The target is the HTH-type transcriptional regulator MhqR.

Target sequence: MSRRLLIENYITLLPMLYRTFFRDFPNCGVTRLQMKLLYYLKVEGGKPMNYYAKKIMVSKPNMSVLAEKMINEGFVKKESLERDRRVSTLKLTEKGEDFLSEEMNKFTNHLLDKLSIFTDEEVERLNEMIEEIKGMFSRVVDNN

Starting antibody Fv, with each chain numbered sequentially: VH: QITLKESGPTLVKPTQTLTLTCTVSGFSLTSYDVHWIRQPPGKALEWLGVIFVIAFKYYNAAFMSRLTITKDNSKNQVVLTMNNMDPVDTATYYCARLPDSSDDSAYWGQGTLVTVSS VL: DIQMTQSPSSLSASVGDRVTITCKASQDYMASYAWYQQKPGKAPKLLIYDLIFRATGVPDRFSGSGYGTDFTFTISSLQPEDIATYFCQQRLFFQVTFGQGTKLEIK

Here is the predicted structure of the unmutated complex.
């Protein structure tokens, strides 16, 4: 089996996953970029604004515009770094934490509904295959 | 200077196959996705589909049975093929680079009017 | 099916007026939004991307906003050169959808 077969499987799998799991996902109220920012604030909160700009690949000026919108909506707060008060860091508010938790629950429930067509045996096999894939791709992530 | 230019026939007969070529300049097809959009005279824009950098394609469901998008990175060309043309397919056809969070610009071709009639 | 419902379909206003155009999306999860200006015989020109960002060279009078499924485009002080048709655009995962357009005229 060749690297060409792997590429062909990748190319065909992504649209299948989209059509199956994401196309009719429940409304959430924020844009794709806003959701990306909320996610990184959840996993790595308390970093400088430029850190998140790099993570979500947005220019410094546009990052400021995005952050102000999310602050005005009550999802995000800005704090001064104690050691250098010229540095602003970003964190989720309680509203931002609650919103993201609710969205993760909605996502999980949506997926559980879509996966209901599989038997318990099929689910177990899918879990095993996904764990093996994650193990292999961890080498790619670690080398980058 | 970034440009996209549509070329191909301006008149086709019903049932014929339309083939349009988008020639790009000033950027690489290995770095940017290209979309096809059409606009019937006096009507709204209709998105047809996209070909991604990795040659993955995604089509509007309304057209996917008749539509093929391909590309040749070395020739800087993206090709639209639409089968079984009908007079309702008369439109200006555009190829375009559309913005995303890391790209603050859109680039559209001039468009080419394709008329479908006997 | 994803729908972008744009209103109004046409609008007449005076120079200096504040103009607002709205779009409503049927789905909004993981979406991004743009606004375009199109003059007769020309391809669309990008004004706003990712809901709130102005494209390079676009005057400050143009802005975008929105929450949930409701999105607005605003011209803070209408100028004579702003006569055009305006379109909203949604990108949801792989799919792109355009609004029906709003034809803007000067009284």
């Amino acid at each position: 089996m060749s690297r060409r077969l792997l590429i062909e499987n990748y190319i065909t799998l992504l649209p299948m996953l989209y059509r199956t799991f994401f196309r009719d996902f429940p409304n959430c109220g924020v844009t794709r970029l806003q959701m990306k920012l909320l996610y990184y604030l959840k996993v790595e909160g308390g970093k400088p604004m430029n850190y998140y700009a790099k993570k979500i690949m947005v220019s410094k000026p546009n990052m400021s515009v995005l952050a102000e919108k999310m602050i005005n909506e009550g999802f995000v707060k800005k704090e001064s770094l104690e050691r250098d008060r010229r540095v602003s860091t970003l964190k989720l508010t309680e509203k931002g934490e609650d919103f993201l938790s609710e969205e993760m629950n909605k996502f999980t429930n949506h997926l559980l509904d879509k996966l209901s067509i599989f038997t318990d045996e099929e689910v177990e096999r899918l879990n095993e295959m996904i764990e093996e894939i994650k193990g292999m791709f961890s080498r790619v992530v670690d080398n980058n | 200077q970034i440009t996209l230019k549509e070329s191909g026939p301006t008149l086709v007969k019903p049932t014929q196959t339309l083939t349009l070529t988008c020639t790009v300049s000033g950027f690489s097809l290995t770095s940017y996705d290209v979309h096809w959009i059409r606009q019937p005279p006096g009507k709204a824009l209709e998105w047809l589909g996209v070909i991604f950098v990795i040659a993955f394609k995604y089509y509007n469901a309304a057209f996917m049975s008749r539509l093929t998008i391909t590309k040749d990175n070395s020739k800087n060309q993206v090709v639209l093929t639409m089968n079984n043309m009908d007079p309702v397919d008369t439109a200006t056809y555009y190829c375009a680079r559309l913005p995303d969070s890391s790209d603050d610009s859109a680039y559209w071709g001039q468009g080419t009017l394709v008329t479908v009639s006997s | 099916d994803i729908q972008m419902t744009q209103s109004p379909s046409s609008l007449s206003a005076s120079v200096g007026d504040r103009v607002t155009i709205t779009c409503k999306a049927s789905q909004d999860y993981m979406a991004s939004y743009a606004w375009y200006q199109q003059k007769p015989g020309k391809a669309p020109k990008l004004l706003i991307y990712d809901l709130i960002f102005r494209a390079t060279g676009v005057p400050d009078r143009f802005s975008g906003s929105g929450y949930g499924t409701d999105f607005t485009f605003t011209i803070s002080s209408l100028q004579p050169e702003d006569i055009a048709t305006y379109f909203c655009q949604q990108r949801l995962f792989f799919q792109v959808t355009f609004g029906q357009g709003t034809k803007l005229e000067i009284k």

The structures and binding effects described here may be plausible, but all are computed rather than measured.

## Light positions 30 and 50

What does light M30L + D50Q do to the starting design, our first reference? Computed binding goes down sharply. In the reference, light Met30 rests against target Arg32 and Met35, while light Asp50 only grazes target Leu33. The variant cannot be placed reliably on the target, so its contacts cannot tell us which mutation is responsible.

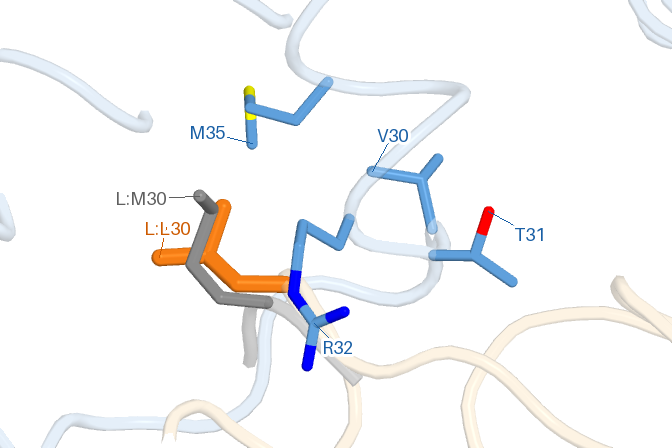
Light M30L is overlaid on the reference pose near target Arg32 and Met35, with the old side chain gray, the new one orange and target residues blue. The close-ups each come from a single predicted structure, whose polar contacts are dashed; the description keeps to bonds found in a majority of the models.

## Two tyrosines

Can aliphatic side chains stand in for rings, as in heavy Y58M + light Y29I? The predicted loss is large. Heavy Tyr58 normally meets target Tyr18, and light Tyr29 meets target Phe25 and Cys28. No dependable pose emerges. Lost ring-to-ring packing is a plausible cause, though we cannot separate the two sites.

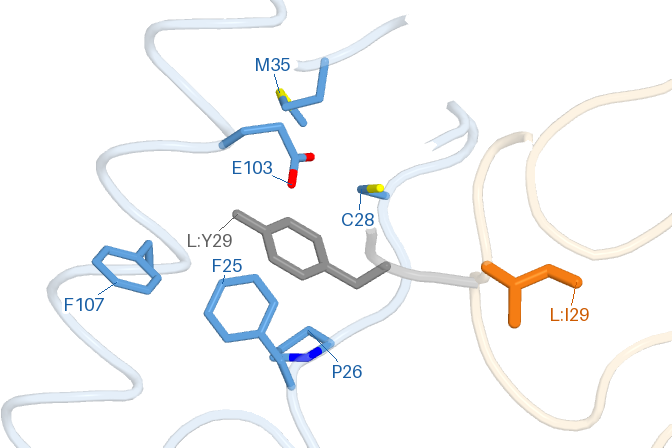
Light Y29I is overlaid on the reference pose near target Phe25, Cys28 and Phe107.

## A hydroxyl at light 53

How much does one added hydroxyl matter in light F53Y? It is predicted to diminish binding greatly. Light Phe53, in CDR-L2, nestles among target Leu33, Asn62, Val65 and Leu66. The variant has no trustworthy pose, but we can infer that this mostly nonpolar patch accommodates a polar group poorly.

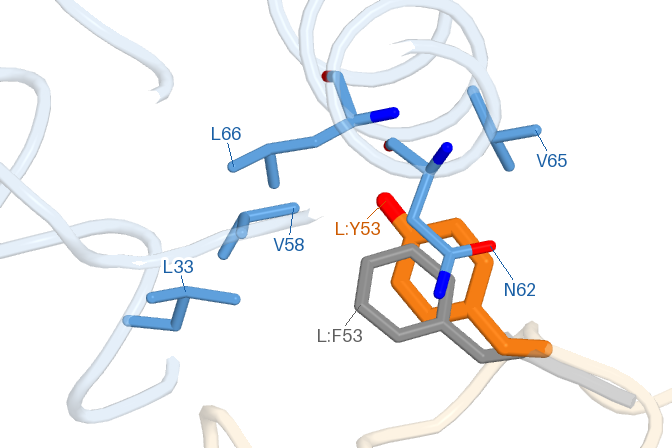
Light F53Y is overlaid on the reference pose among target Leu33, Asn62, Val65 and Leu66.

## Two phenylalanines

And if we try heavy F56M + light F53S? The pair is predicted to be strongly deleterious. Heavy Phe56 lies against target Ile11 and Pro15 in the reference, but the variant's placement is uncertain. Serine at light 53 would probably leave its hydrophobic patch uncovered, although the heavy mutation may also contribute.

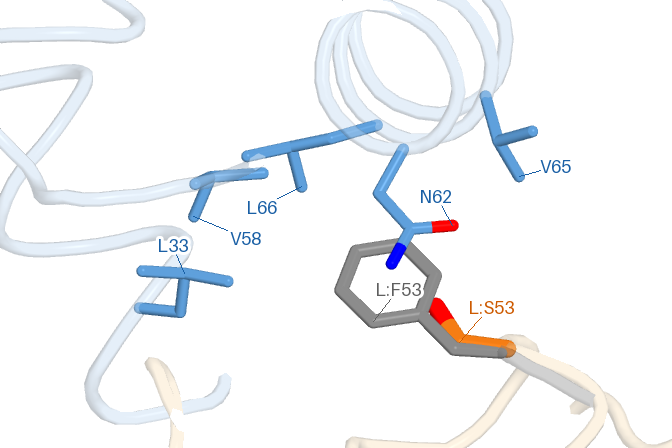
Light F53S is overlaid on the reference pose among target Leu33, Val58, Val65 and Leu66.

## A hydroxyl at light 29

What happens when light Y29F removes a hydroxyl? Computed binding goes up, and this design becomes the reference. The CDR-L1 ring keeps its contacts with target Phe25 and Cys28 and adds target Phe107. Elsewhere, heavy Phe56 picks up target Leu14. A purely nonpolar ring seems better suited to the aromatic neighbours of light 29.

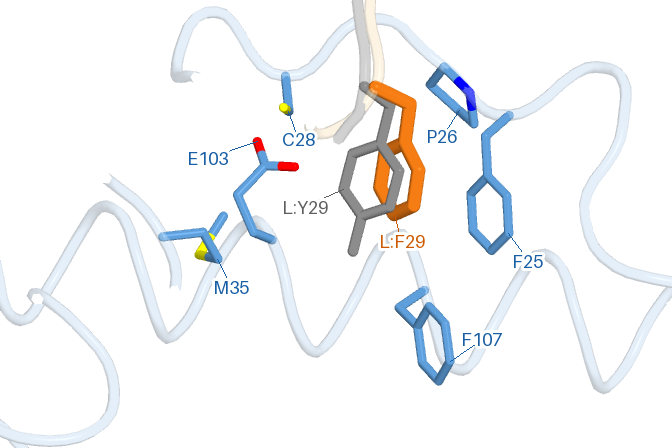
Light Y29F is shown with target Phe25, Cys28 and Phe107.

## Light positions 30 and 93

Do the branched side chains of light M30L + F93I make a difference? They are predicted to be neutral, so the reference stays. Light Leu30 touches target Arg32 and Met35 just as methionine does. In CDR-L3, light Ile93 keeps target Tyr18 but gives up target Phe22, suggesting that a ring is dispensable here.

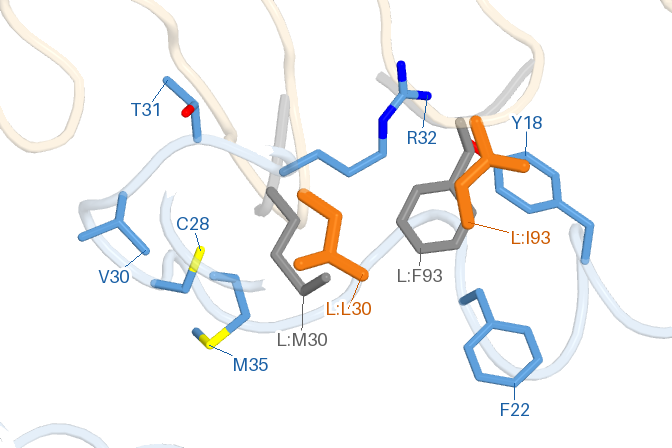
Light M30L + F93I is shown with target Tyr18, Phe22, Arg32 and Met35.

## A charge in CDR-H3

What should we expect from heavy S101E + light M30L? Computed binding holds roughly steady, and neither mutation is kept. Heavy 101 trades contact with target Leu33 for salt bridges to target Arg32 and Lys36. Light Leu30 retains methionine's partners, while light Asp50 loses target Leu33. Perhaps lost packing and the cost of stripping water from the charges offset the bridges.

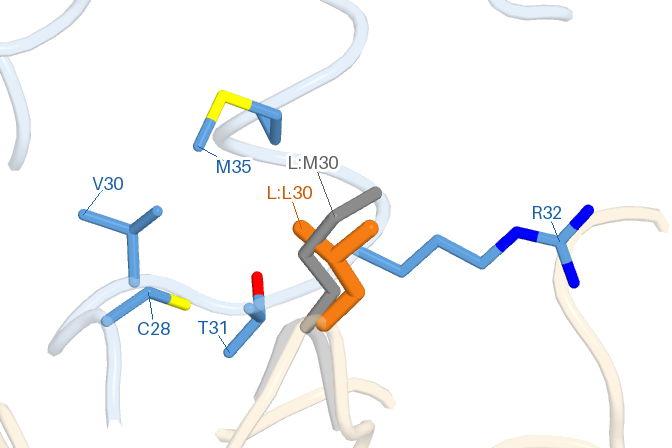
Light M30L is shown with target Thr31, Arg32 and Met35.

## A charge in CDR-L3

How does a glutamate fare elsewhere, in light M30L + Q95E? The modelled interface improves, and both mutations enter the reference. Light Gln95 has no stable partner, whereas Glu95 forms a salt bridge with target Arg23 and a hydrogen bond with target Tyr18, packing against both. Light Leu30 again keeps the same neighbours. The contacts point toward the glutamate, but no design tests it alone.

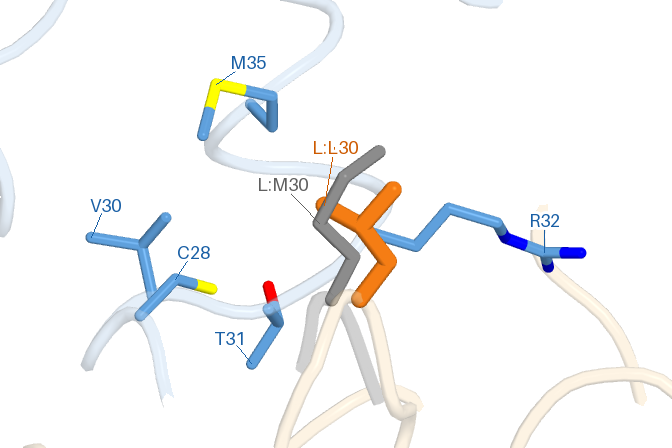
Light M30L appears beside target Cys28, Arg32 and Met35.

## Heavy position 59

Does shrinking a CDR-H2 side chain with heavy Y59N matter? The mutation is predicted to be neutral and is left behind. Tyrosine and asparagine both merely brush target Arg19, so there is apparently little to lose or gain.

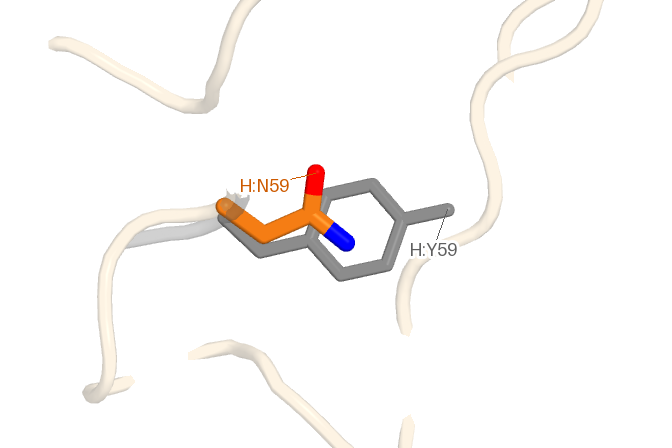
Heavy Y59N is shown with no target residue near enough to draw.

## Two methionines

What comes of light L30M + F93M? The pair is predicted to boost binding and is carried forward. Restored light Met30 stays against target Arg32 and hydrogen-bonds to it through its own backbone, but leaves target Met35. Light Met93 keeps target Tyr18 and releases target Phe22, which light Phe29 now contacts in place of target Cys28.

Farther away, light Ile2 reaches target Arg23 and the light Ser26 backbone bonds to target Asn27, while light Tyr67 loses target Gly29 and Phe75. The flexible methionines may let the loops settle differently, but neither can take sole credit.

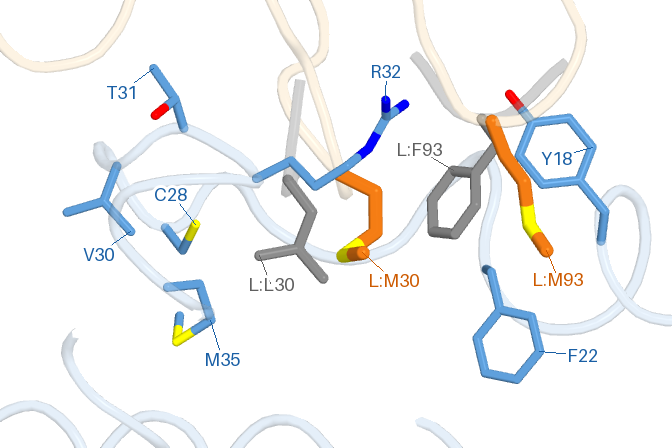
Light L30M + F93M is shown with target Tyr18, Phe22, Arg32 and Met35.

## Neighbours in CDR-L1

How does the interface respond to light S32T + Y33L? Computed binding goes down steeply, leaving the reference unchanged. Light 32 only skims target Arg32 either way. Light Tyr33 leans on target Thr31, whereas leucine finds no lasting contact, and light Glu95 stops packing against target Tyr18. The tyrosine may also support the loop, since these contacts hardly explain so large an effect.

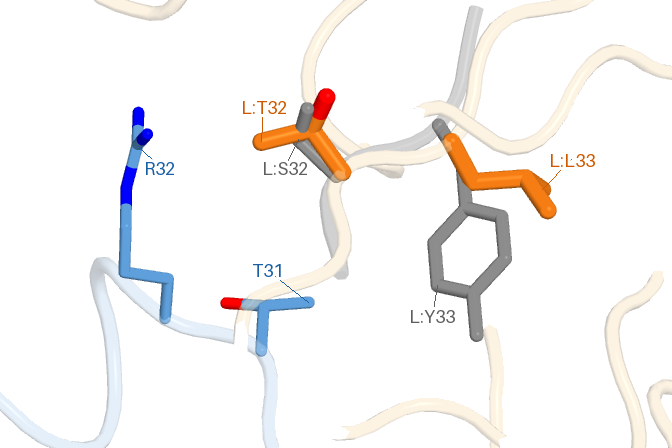
Light S32T + Y33L is shown with target Thr31 and Arg32.

## Heavy 54 and light 53

What about heavy I54V + light F53D? The modelled interface deteriorates badly. Heavy 54 remains marginal to target Ile11. Light Asp53 hydrogen-bonds to target Asn62 but abandons the ring's packing against that residue and target Leu33, Val58, Val65 and Leu66. The binder shifts, and heavy Tyr58 loses target Pro15 and Tyr18. New polar contacts, including a salt bridge from light Asp50 to target Arg32, apparently cannot replace the hydrophobic ones.

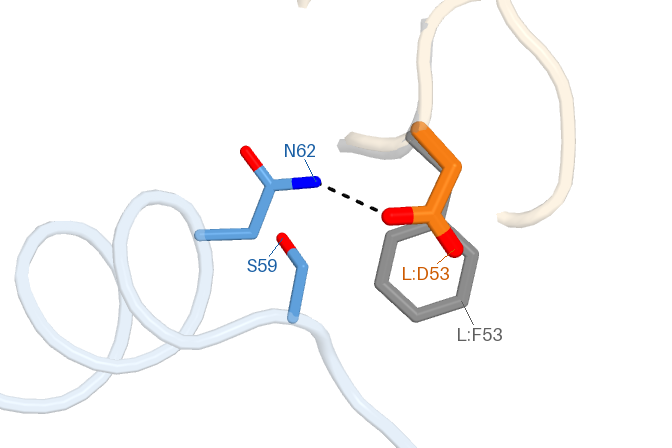
Light F53D is shown near target Ser59 and Asn62, with the reference binder overlaid on the new pose.

## Heavy 56 and light 29

Where does heavy F56Y + light F29G take us? It brings a predicted loss. Heavy Tyr56 preserves the contacts with target Ile11 and Pro15. Light Gly29, lacking a side chain, loses target Phe22 and Phe25 and scarcely reaches target Asn27. The missing ring is the likelier cause, though the mutations are not tested separately.

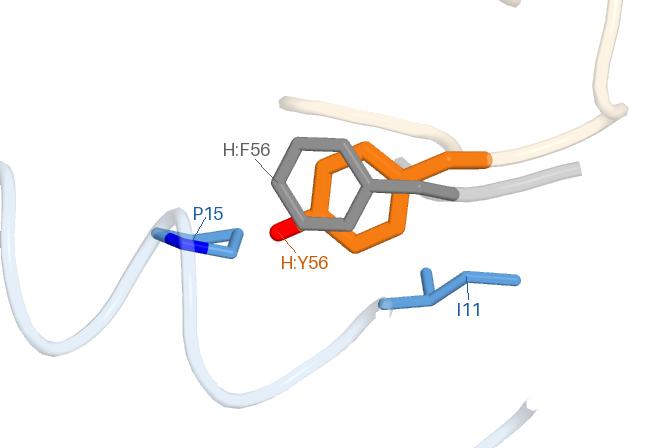
Heavy F56Y is shown with target Ile11 and Pro15.

## Heavy 56 and light 94

What follows when heavy F56Q + light F94L replaces two rings? Computed binding is about the same, and the reference stands. Heavy Gln56 still lies against target Ile11 and Pro15, adds target Leu14, and hydrogen-bonds to the backbone of target Ile11. Light Leu94 retains target Leu14 and Tyr18. The additions may balance the loss of backbone hydrogen bonds from light Met30 and Leu92 to target Arg32.

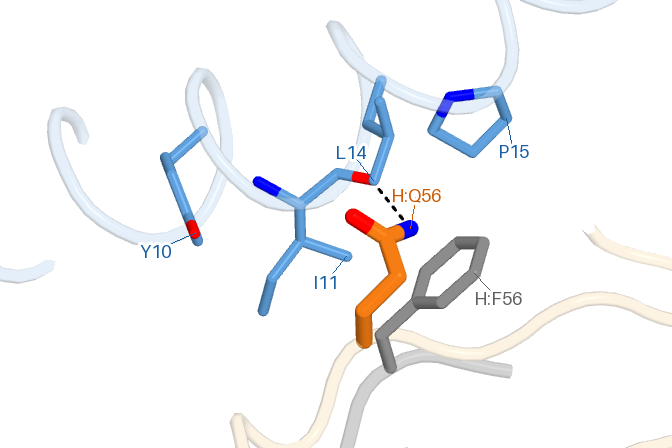
Heavy F56Q is shown with target Ile11, Leu14 and Pro15.

## What the predictions favor

The best design carries light Y29F + F93M + Q95E, with light 30 back at methionine. Its predicted binding is far better than the start's, and its interface is modelled with confidence.

Final sequence: VH: QITLKESGPTLVKPTQTLTLTCTVSGFSLTSYDVHWIRQPPGKALEWLGVIFVIAFKYYNAAFMSRLTITKDNSKNQVVLTMNNMDPVDTATYYCARLPDSSDDSAYWGQGTLVTVSS VL: DIQMTQSPSSLSASVGDRVTITCKASQDFMASYAWYQQKPGKAPKLLIYDLIFRATGVPDRFSGSGYGTDFTFTISSLQPEDIATYFCQQRLMFEVTFGQGTKLEIK

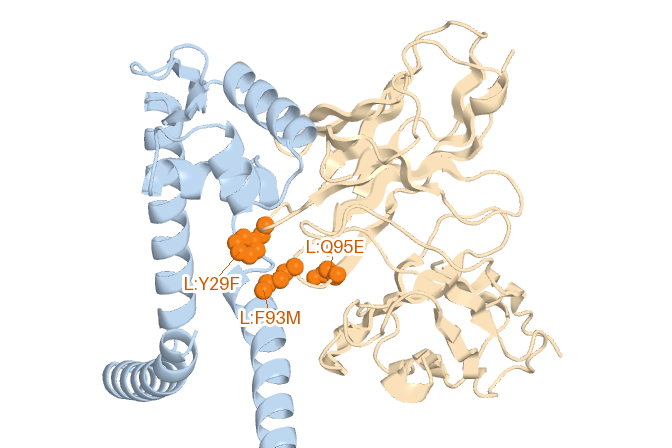
The whole final complex shows the target in pale blue, the binder in pale orange, and light Y29F + F93M + Q95E as orange spheres.

So what does MhqR want from a binder? The predictions favor phenylalanine at light 53, on the patch around target Leu33, Val65 and Leu66, and at light 29, beside target Phe22 and Phe25. On the evidence of paired mutations, they also favor glutamate at light 95 facing target Arg23, methionines at light 30 and 93, and keeping light Tyr33 and heavy Tyr58.

Heavy 59 appears permissive, as do heavy 56 and light 94 when their packing survives. The predictions argue against polar or charged groups at light 53, against removing the ring at light 29, and against assuming that every new salt bridge strengthens binding.